An isoleucine sits on a loop of our target, with the binder's side chains huddled around it. To one side lie a tryptophan and a methionine; to the other, a short strand and a helix rich in leucine and arginine. The protein is a DUF192 domain-containing protein from Brevibacterium.

Here is the target's sequence: MKNLNKKAREVCLTTPHGTDFRVKLAGTALRRLRGLFFSDAPALMIVPCSSVHSIGFNRPLEVAYIDKDGQVLTVKDLKPWNMHMPVRNAHAVLEANPGLLGQWGIDQGARIILAEET

And here is our starting design, an 80-residue minibinder: MSREERIERLKREIEELLEILREKSPAAYRHFLKLYREVVEAGDEDAEEALRPVRDSIRFVLNNPSFYKMFDIFSKRPFV

Predicted starting complex, target first:
């Protein structure tokens, strides 16, 4: 996570099972708003980030909080029109439609790493 | 009303709400001001669709002041 190009539009990540997946990357509140409101993308990564809110959003999300090394610290549900308290040591978050993080094997204690693009 | 007129009306509404928010929660004010400025500076075809949730979010926070302390906490750390 610490070598991530925060200016990229997307990032490729590797699950604990060795499967790669691509998500849109947001470094600003505007990019997050666009990713959640104006995109069919099922997930969005936000970096740097230690908390998120859903004020203005009418749909629930699942949020994985990830440290600098790619360790998933916790996964929390985010109800509409609500806020999470900051998560200690979080460096990035991965927001997804409910159920998707489970399909990717992303839970507390999982490690997500930046995939090599070749 | 034209699309351009709707966008200008949304901008005026947001700026008025931001002035009120500034006195009640400087942290929430800074968060939504930054988002508002980003939307305006982008100036793209999605402007109306992006401005409306910004307006609605500010109205919601003004009607729910229990969130002011949470924005104080958020302002010390990266968040969106």
């Amino acid at each position: 996570m610490k070598n991530l190009n925060k200016k990229a539009r997307e990032v490729c990540l590797t699950t604990p099972h060795g499967t790669d997946f691509r998500v849109k990357l947001a470094g600003t509140a505007l990019r997050r708003l666009r990713g959640l409101f104006f995109s069919d993308a099922p997930a969005l990564m936000i970096v740097p980030c230690s908390s998120v809110h859903s004020i203005g959003f009418n749909r629930p999300l699942e949020v994985a909080y990830i440290d600098k090394d790619g360790q998933v610290l916790t996964v929390k549900d985010l109800k509409p029109w609500n806020m999470h308290m900051p998560v200690r040591n979080a460096h990035a978050v991965l927001e997804a439609n409910p159920g998707l993080l489970g399909q990717w094997g992303i839970d507390q204690g999982a490690r997500i790493i930046l995939a090599e693009e070749t | 009303m034209s699309r351009e007129e709707r966008i200008e009306r949304l901008k005026r509404e947001i700026e008025e709400l931001l002035e009120i928010l500034r006195e009640k929660s400087p942290a929430a004010y800074r968060h939504f001001l930054k988002l508002y400025r980003e939307v305006v500076e982008a100036g793209d075809e999605d402007a109306e669709e992006a401005l409306r949730p910004v307006r609605d979010s500010i109205r919601f926070v003004l009607n729910n002041p229990s969130f002011y302390k949470m924005f104080d906490i958020f302002s010390k750390r990266p968040f969106v």

Every structure and every change in binding we discuss is computed by a model, and none is measured.

The binder's second helix lies against the target's helix around Leu30. Its third and fourth helices gather around that isoleucine, target Ile55, and its tail pairs backbone to backbone with the target's strand. Each trial makes one or more replacements in the best binder so far, which I call the baseline.

We begin with M70T, in the fourth helix, where the methionine rests against target Met83. By the model's reckoning, the M70T variant is about as good a binder as the baseline, so we keep the starting design. Threonine still reaches Met83, which suggests that this contact doesn't need a long side chain.

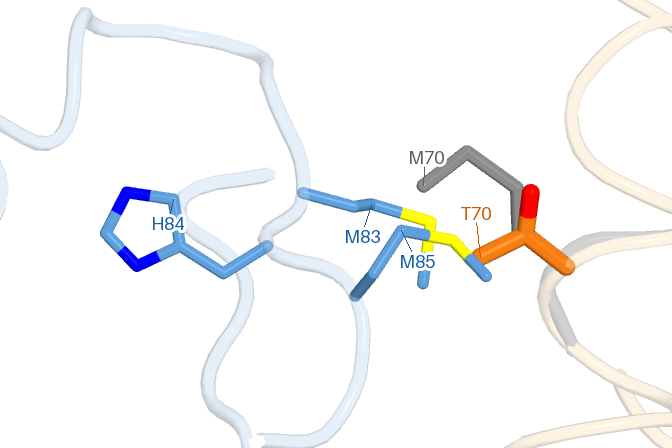
M70T, with the old side chain in gray, the new one in orange, and target Met83, His84 and Met85 in blue. Only one of the repeated predictions is pictured each time, with dashes for its possible hydrogen bonds; the text counts only contacts that most of the models share.

Now F60Y, in the third helix, where the phenylalanine lies against target Ile55 and Trp81. The model's verdict on F60Y is essentially unchanged binding, and the baseline stands. Tyrosine keeps both partners, and binder Phe67 picks up Ile55. The added hydroxyl seems to make little difference.

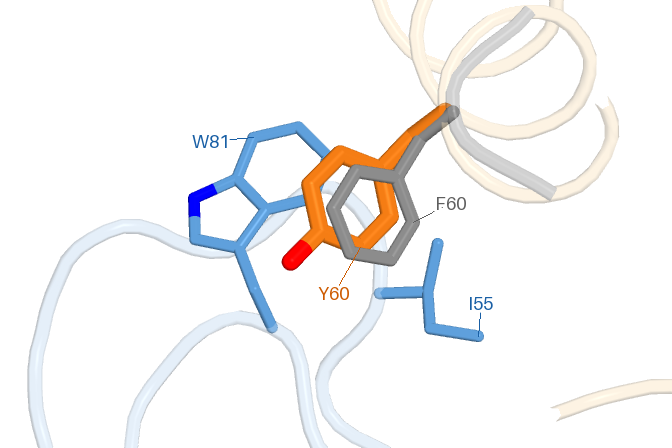
F60Y beside target Ile55 and Trp81.

Nearby, S57W replaces a serine that touches target Ile55 and hydrogen-bonds to its backbone. For S57W, predicted binding goes down, so serine stays. The model cannot place this variant with confidence, leaving no new contacts to read. Plausibly, an indole is too bulky where the helix comes so close to the target's backbone.

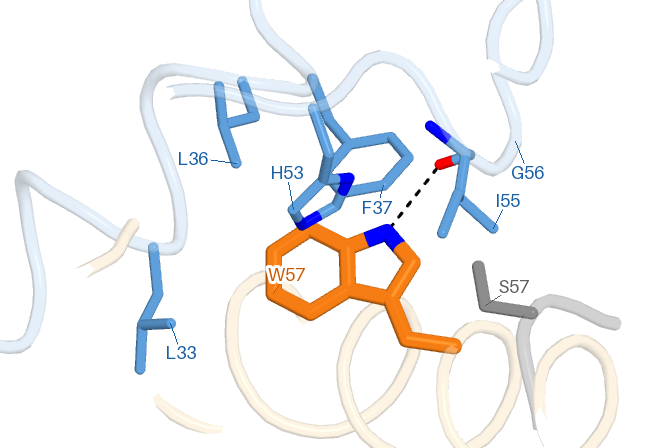
S57W among target Leu33, Phe37, His53, Ile55 and Gly56.

F60W puts tryptophan in place of the phenylalanine against target Ile55 and Trp81. The model reckons this variant about the equal of the baseline, which we retain. The larger ring meets the same residues, so there appears to be room here for different aromatics, but no reward for size.

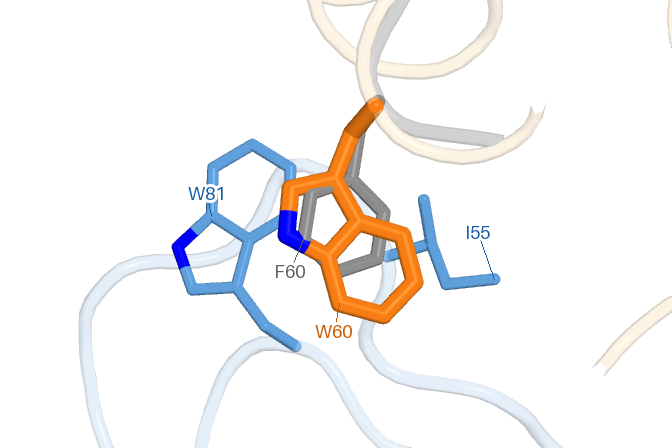
F60W next to target Ile55 and Trp81.

Over in the second helix, A42E replaces an alanine that only grazes target Leu30 and Arg34. The computed verdict on A42E is improved binding, and this becomes our baseline. Glutamate settles against Leu30, while binder Phe67 gains contact with target Ile55. Longer reach probably helps, and a negative charge may suit this arginine-rich helix, although no salt bridge from the glutamate appears at this stage.

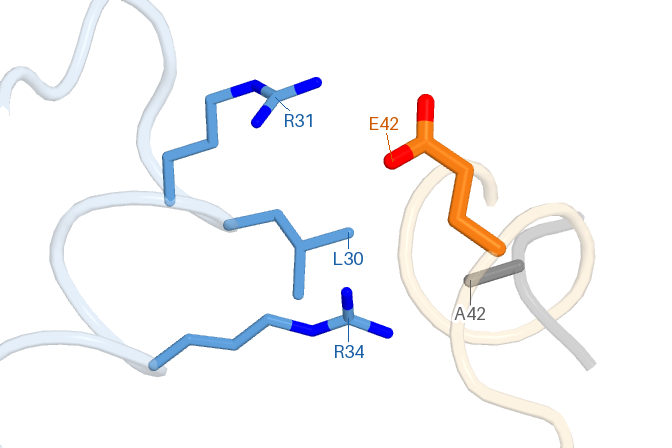
A42E facing target Leu30, Arg31 and Arg34.

Next comes E38D/F60I/F71S. Binder Glu38 touches target Leu30 and hydrogen-bonds to its backbone; both phenylalanines touch target Ile55, the first also meeting Trp81 and the second Met83. Here, predicted binding goes down sharply, and we keep none of them. No reliable bound arrangement emerges. Shortening the acid while removing two rings could weaken separate patches at once, but we can't apportion the blame.

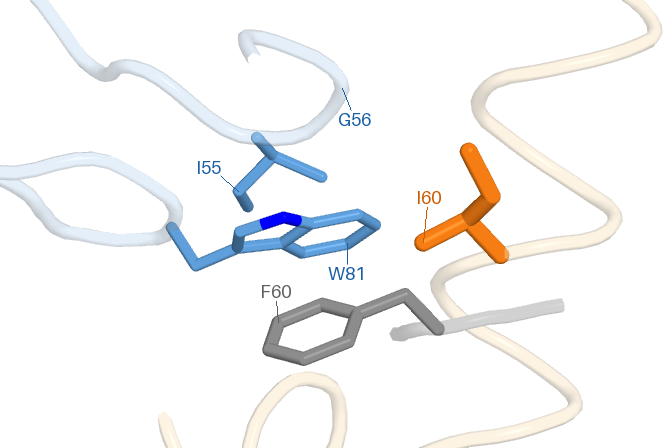
F60I, one of this trial's replacements, with target Ile55, Gly56 and Trp81.

F67L changes a fourth-helix phenylalanine that leans on target Ile55 and Met83. By the model's reckoning, the F67L variant is a weaker binder than the baseline, so the ring stays. Leucine scarcely reaches either residue. Being hydrophobic is apparently not enough; the position seems to need the span of a ring.

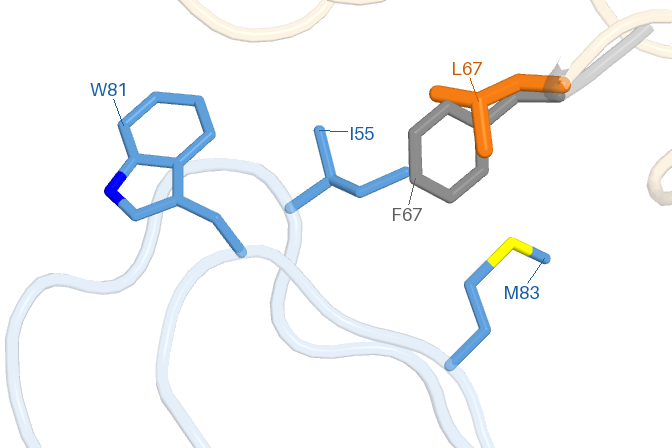
F67L near target Ile55, Trp81 and Met83.

Consider E38M/S57V/F79L. The glutamate and serine hydrogen-bond to the backbones of target Leu30 and Ile55, respectively, and the tail's phenylalanine lies over target Ser51, His53 and Met83. The model's verdict is greatly reduced binding, and the baseline holds. The variant's placement is too uncertain to interpret. Neither methionine nor valine can reproduce those hydrogen bonds, which may matter, but so may the lost ring.

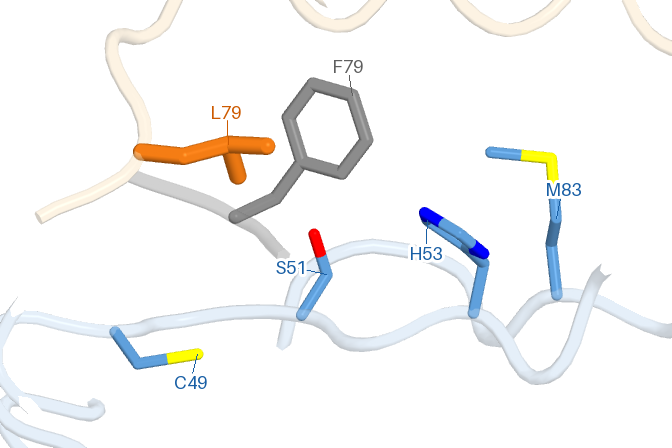
F79L, with the variant laid onto the earlier design's pose, beside target Cys49, Ser51, His53 and Met83.

P53I takes us back to the third helix, where the proline touches target Phe37. With P53I, predicted binding goes up a great deal, and we have a new baseline. Isoleucine nestles against target Leu33, Phe38 and Gly56, though the binder's tail lets go of target Pro86 and Cys49. The branched side chain probably fills this hydrophobic patch better, and removing a proline may also steady the helix.

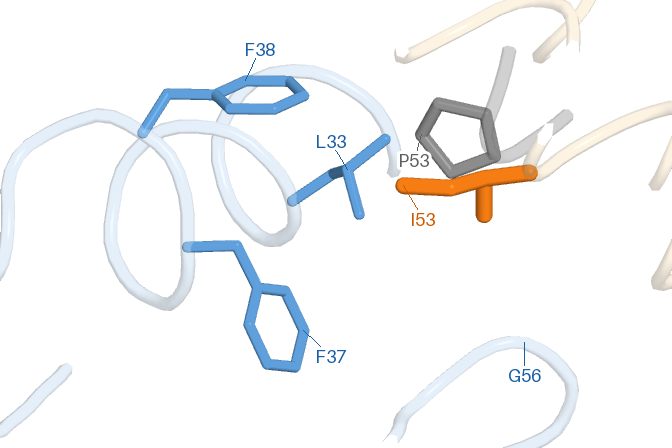
P53I among target Leu33, Phe37, Phe38 and Gly56.

F74A replaces a fourth-helix ring that contacts target Ser51 and the stretch from Met83 to Pro86. The model reckons this variant a far stronger binder than the baseline, so we carry it forward. Alanine hardly touches the target. Elsewhere, binder His31, Ile53 and Phe67 gain packing against target His53, Phe37 and Asn82, respectively, while a contact with target Thr28 and a hydrogen bond to Ser50 disappear. Perhaps the ring crowds the interface; the contacts alone don't explain so large a gain.

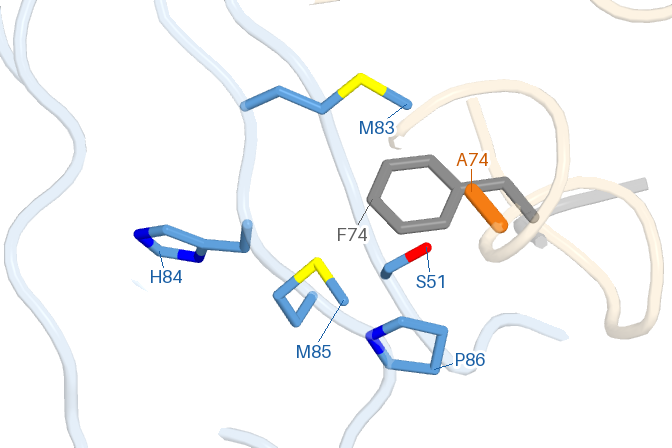
F74A beside target Ser51, Met83, His84, Met85 and Pro86.

Now E42V/D46L/S57A. In this baseline, binder Glu42 touches target Leu30 and forms a salt bridge with Arg34, the loop aspartate meets target Phe38, and the serine holds the backbone of target Ile55. The computed verdict is much the same binding, and the baseline stays. Valine makes only glancing contact, leucine keeps Phe38, and alanine touches Ile55 without the hydrogen bond. Binder Glu38 also loses its hydrogen bond, while binder Leu35 gains target Leu33. Hydrophobic packing may be offsetting the polar losses.

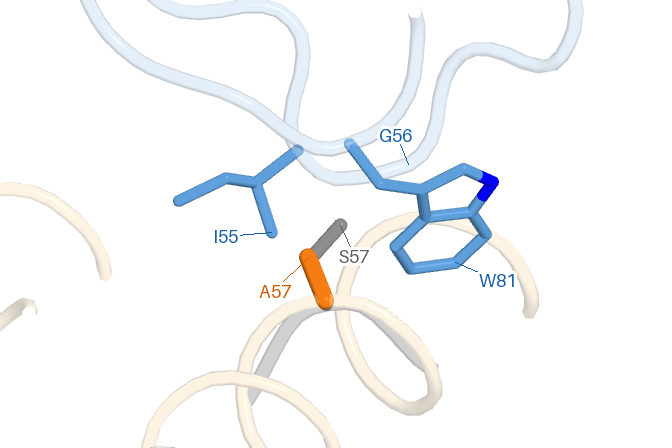
S57A, one of this trial's replacements, near target Ile55, Gly56 and Trp81.

In the tail, P78V replaces a proline that sits against target Pro48 and shares a backbone hydrogen bond with Ser50. For P78V, modelled binding drops steeply, so proline remains. Valine lies instead against target Ser51, Val52 and Met83, without that bond. The tail appears to have shifted, suggesting that proline's rigidity keeps it aligned. A new salt bridge from binder Asp46 to target Arg34 evidently doesn't compensate.

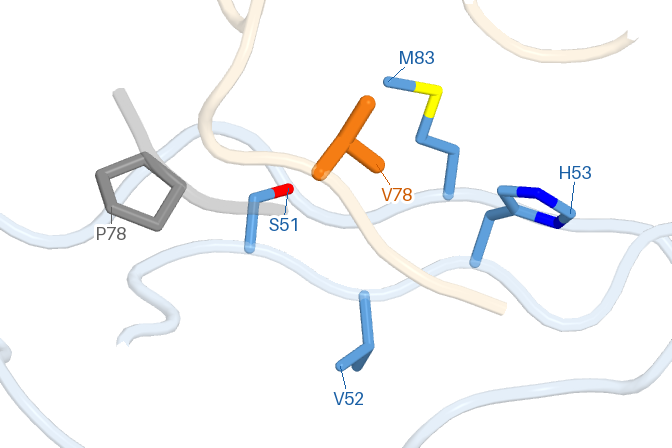
P78V, with the old binder laid onto the new pose, beside target Ser51, Val52, His53 and Met83.

F67H revisits the phenylalanine that now rests on target Asn82 and Met83. By the model's reckoning, the F67H variant is a far weaker binder than the baseline, and we set it aside. There is no trustworthy complex to inspect. Histidine is aromatic but smaller and more polar, so, taken with leucine, it suggests a need for both size and hydrophobicity.

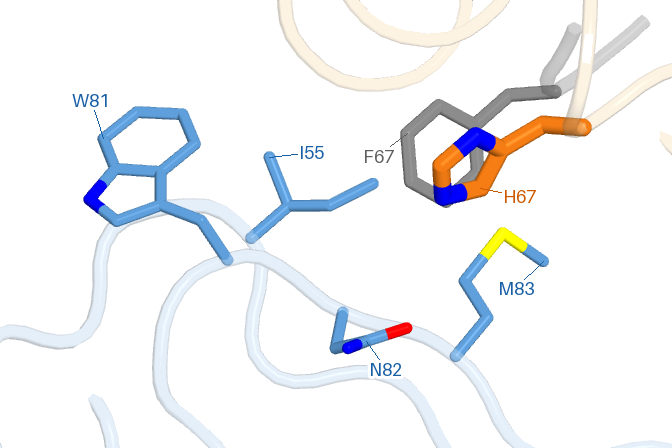
F67H with target Ile55, Trp81, Asn82 and Met83.

E42D shortens the acid that touches target Leu30 and pairs with Arg34. The predicted verdict on E42D is roughly unchanged binding, so glutamate stays. Aspartate preserves both the Leu30 contact and the salt bridge, and binder Asp46 also pairs with that arginine. Either acid seems able to reach.

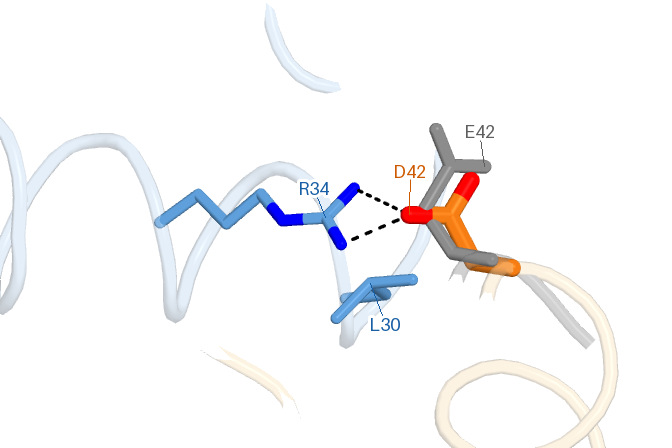
E42D facing target Leu30 and Arg34.

A turn away along the second helix, V39W replaces a valine that just brushes target Leu30. With V39W, predicted binding stays put, and so does the baseline. Tryptophan spreads across target Leu30, Leu33, Arg34 and Phe38, and binder Asp46 pairs with Arg34. But binder Glu38 loses its hydrogen bond, and binder Ile53 leaves target Phe37. The gains and losses may simply cancel.

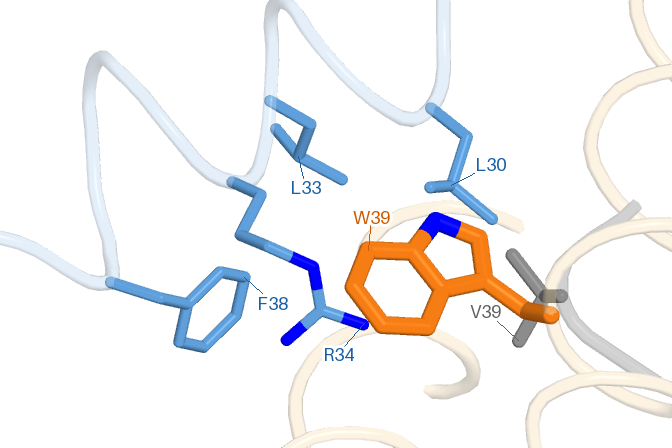
V39W among target Leu30, Leu33, Arg34 and Phe38.

Take L35F/D46H/V80Y. The second-helix leucine touches target Ala29 and Leu30, and the aspartate target Phe38. The terminal valine meets target Ala29, Arg32 and Ile46, its backbone pairing with Ser51 and His53. The model reckons this variant a stronger binder than the baseline, and all three replacements go forward.

Phenylalanine adds target Leu33, and histidine keeps Phe38. Tyrosine preserves the strand pairing, lies against target Gly27, Thr28, Ile46 and Cys49, and hydrogen-bonds to the Gly27 backbone. Binder Glu38 gains target Thr28 and a hydrogen bond to Ala29's backbone, and binder Glu42 gains a salt bridge with target Arg31. Fuller packing around the start of the target's helix is a plausible reason, but no single replacement can claim it.

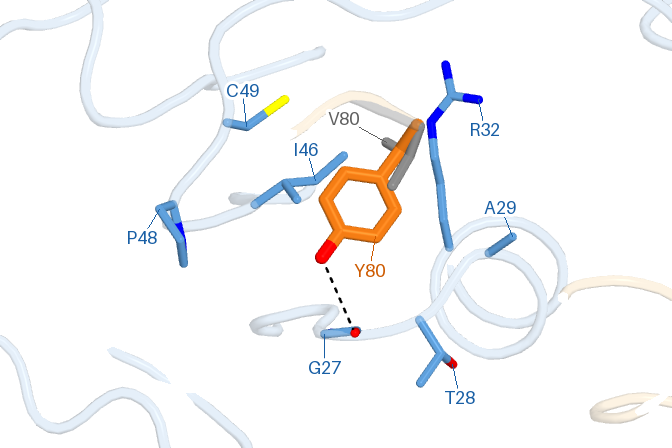
V80Y, one of this trial's replacements, with target Gly27, Thr28, Ala29, Arg32, Ile46 and Cys49.

H46L changes that loop histidine, which rests on target Phe38. The model's verdict on H46L is no real change in binding, and we keep histidine. Leucine touches target Arg34 as well as Phe38, but binder Phe35 loses target Leu30 and Leu33, and the bridge to target Arg31 goes. This loop position seems fairly indifferent to chemistry.

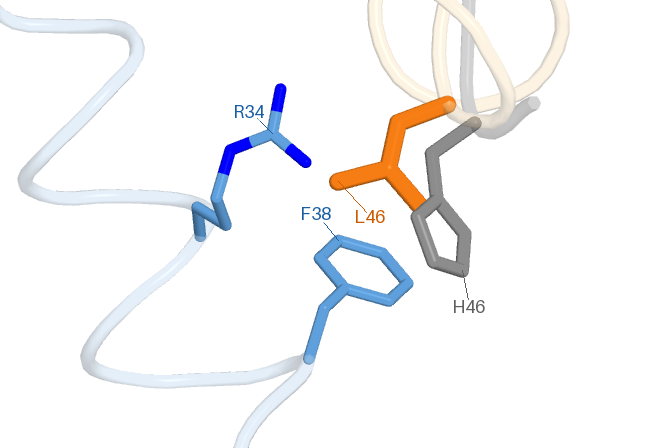
H46L beside target Arg34 and Phe38.

Now F35L/E42A/M70K. The phenylalanine covers target Ala29, Leu30 and Leu33, the glutamate pairs with target Arg31 and Arg34, and the methionine touches target Met83 and Met85. Here, computed binding holds about level, and the baseline is retained. Leucine keeps Ala29 and Leu33, alanine gives up the salt bridges, and lysine keeps Met85. Binder Tyr80 gains target Ala29, while binder Glu38 and Ile53 shed contacts. These changes don't explain the tie, but it suggests that glutamate's earlier advantage depends on its surroundings.

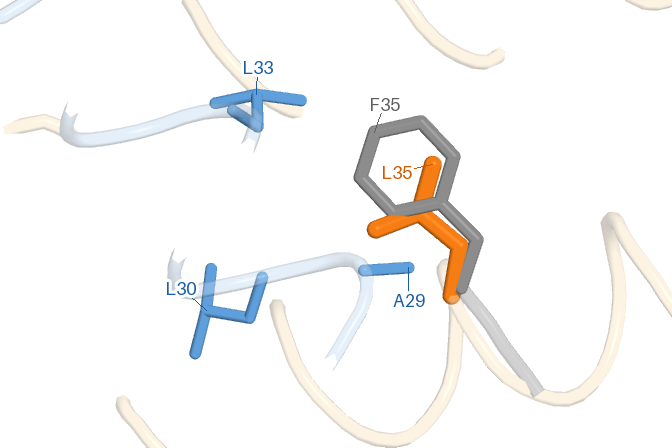
F35L, one of this trial's replacements, against target Ala29, Leu30 and Leu33.

E42D/D44Y/F67Y changes the same glutamate, a loop aspartate paired with target Arg34, and the ring against target Ile55, Asn82 and Met83. By the model's reckoning, this variant binds about as well as the baseline, which stays. Binder Asp42 keeps the bridge to Arg34 but loses target Arg31, and binder Tyr44 trades a salt bridge for packing against target Leu30, Arg34 and Phe38. Binder Tyr67 keeps Met83 and hydrogen-bonds to the backbone of target Trp81. Its six-membered ring may be why it is tolerated, though the replacements could mask one another.

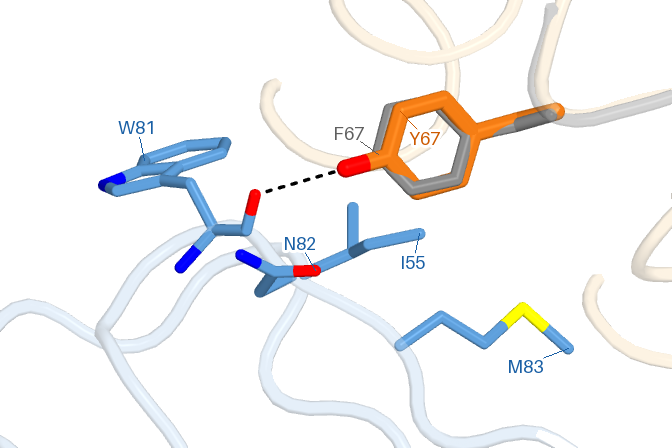
F67Y, one of this trial's replacements, with target Ile55, Trp81, Asn82 and Met83.

The best design overall, then, carries L35F/A42E/D46H/P53I/F74A/V80Y and is predicted to bind far better than the start.

Here is its sequence: MSREERIERLKREIEELLEILREKSPAAYRHFLKFYREVVEEGDEHAEEALRIVRDSIRFVLNNPSFYKMFDIASKRPFY

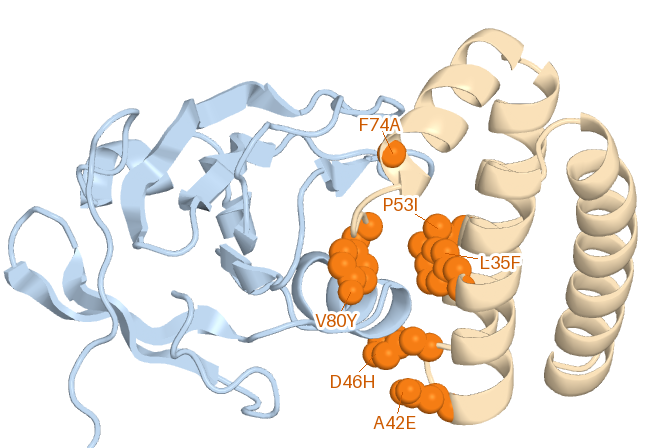
The whole final complex, with the target in pale blue, the binder in pale orange, and side chains that differ from the start as orange spheres.

So what does this target want? The predictions most clearly favor isoleucine over proline at binder position 53, against target Leu33 and Gly56, and a small side chain at binder position 74. Around target Ile55, Trp81 and Met83, they favor an aromatic cluster: phenylalanine, tyrosine or tryptophan at binder position 60, and phenylalanine or perhaps tyrosine at 67. Binder Phe71 belongs to that cluster too, though it is never tested alone.

Along the target's strand, the model favors a tail that pairs through its backbone, with Pro78 followed, in the best design, by Phe79 and Tyr80. Against the target's helix, that design offers a hydrophobic residue at 35, a hydrogen-bonding glutamate at 38, and an acid at 42, helpful in one setting and apparently dispensable in others.

The predictions argue against bulk at binder position 57, leucine or histidine at 67, and valine at 78. And they don't reward contact for its own sake, so judge each side chain by what happens across the whole interface.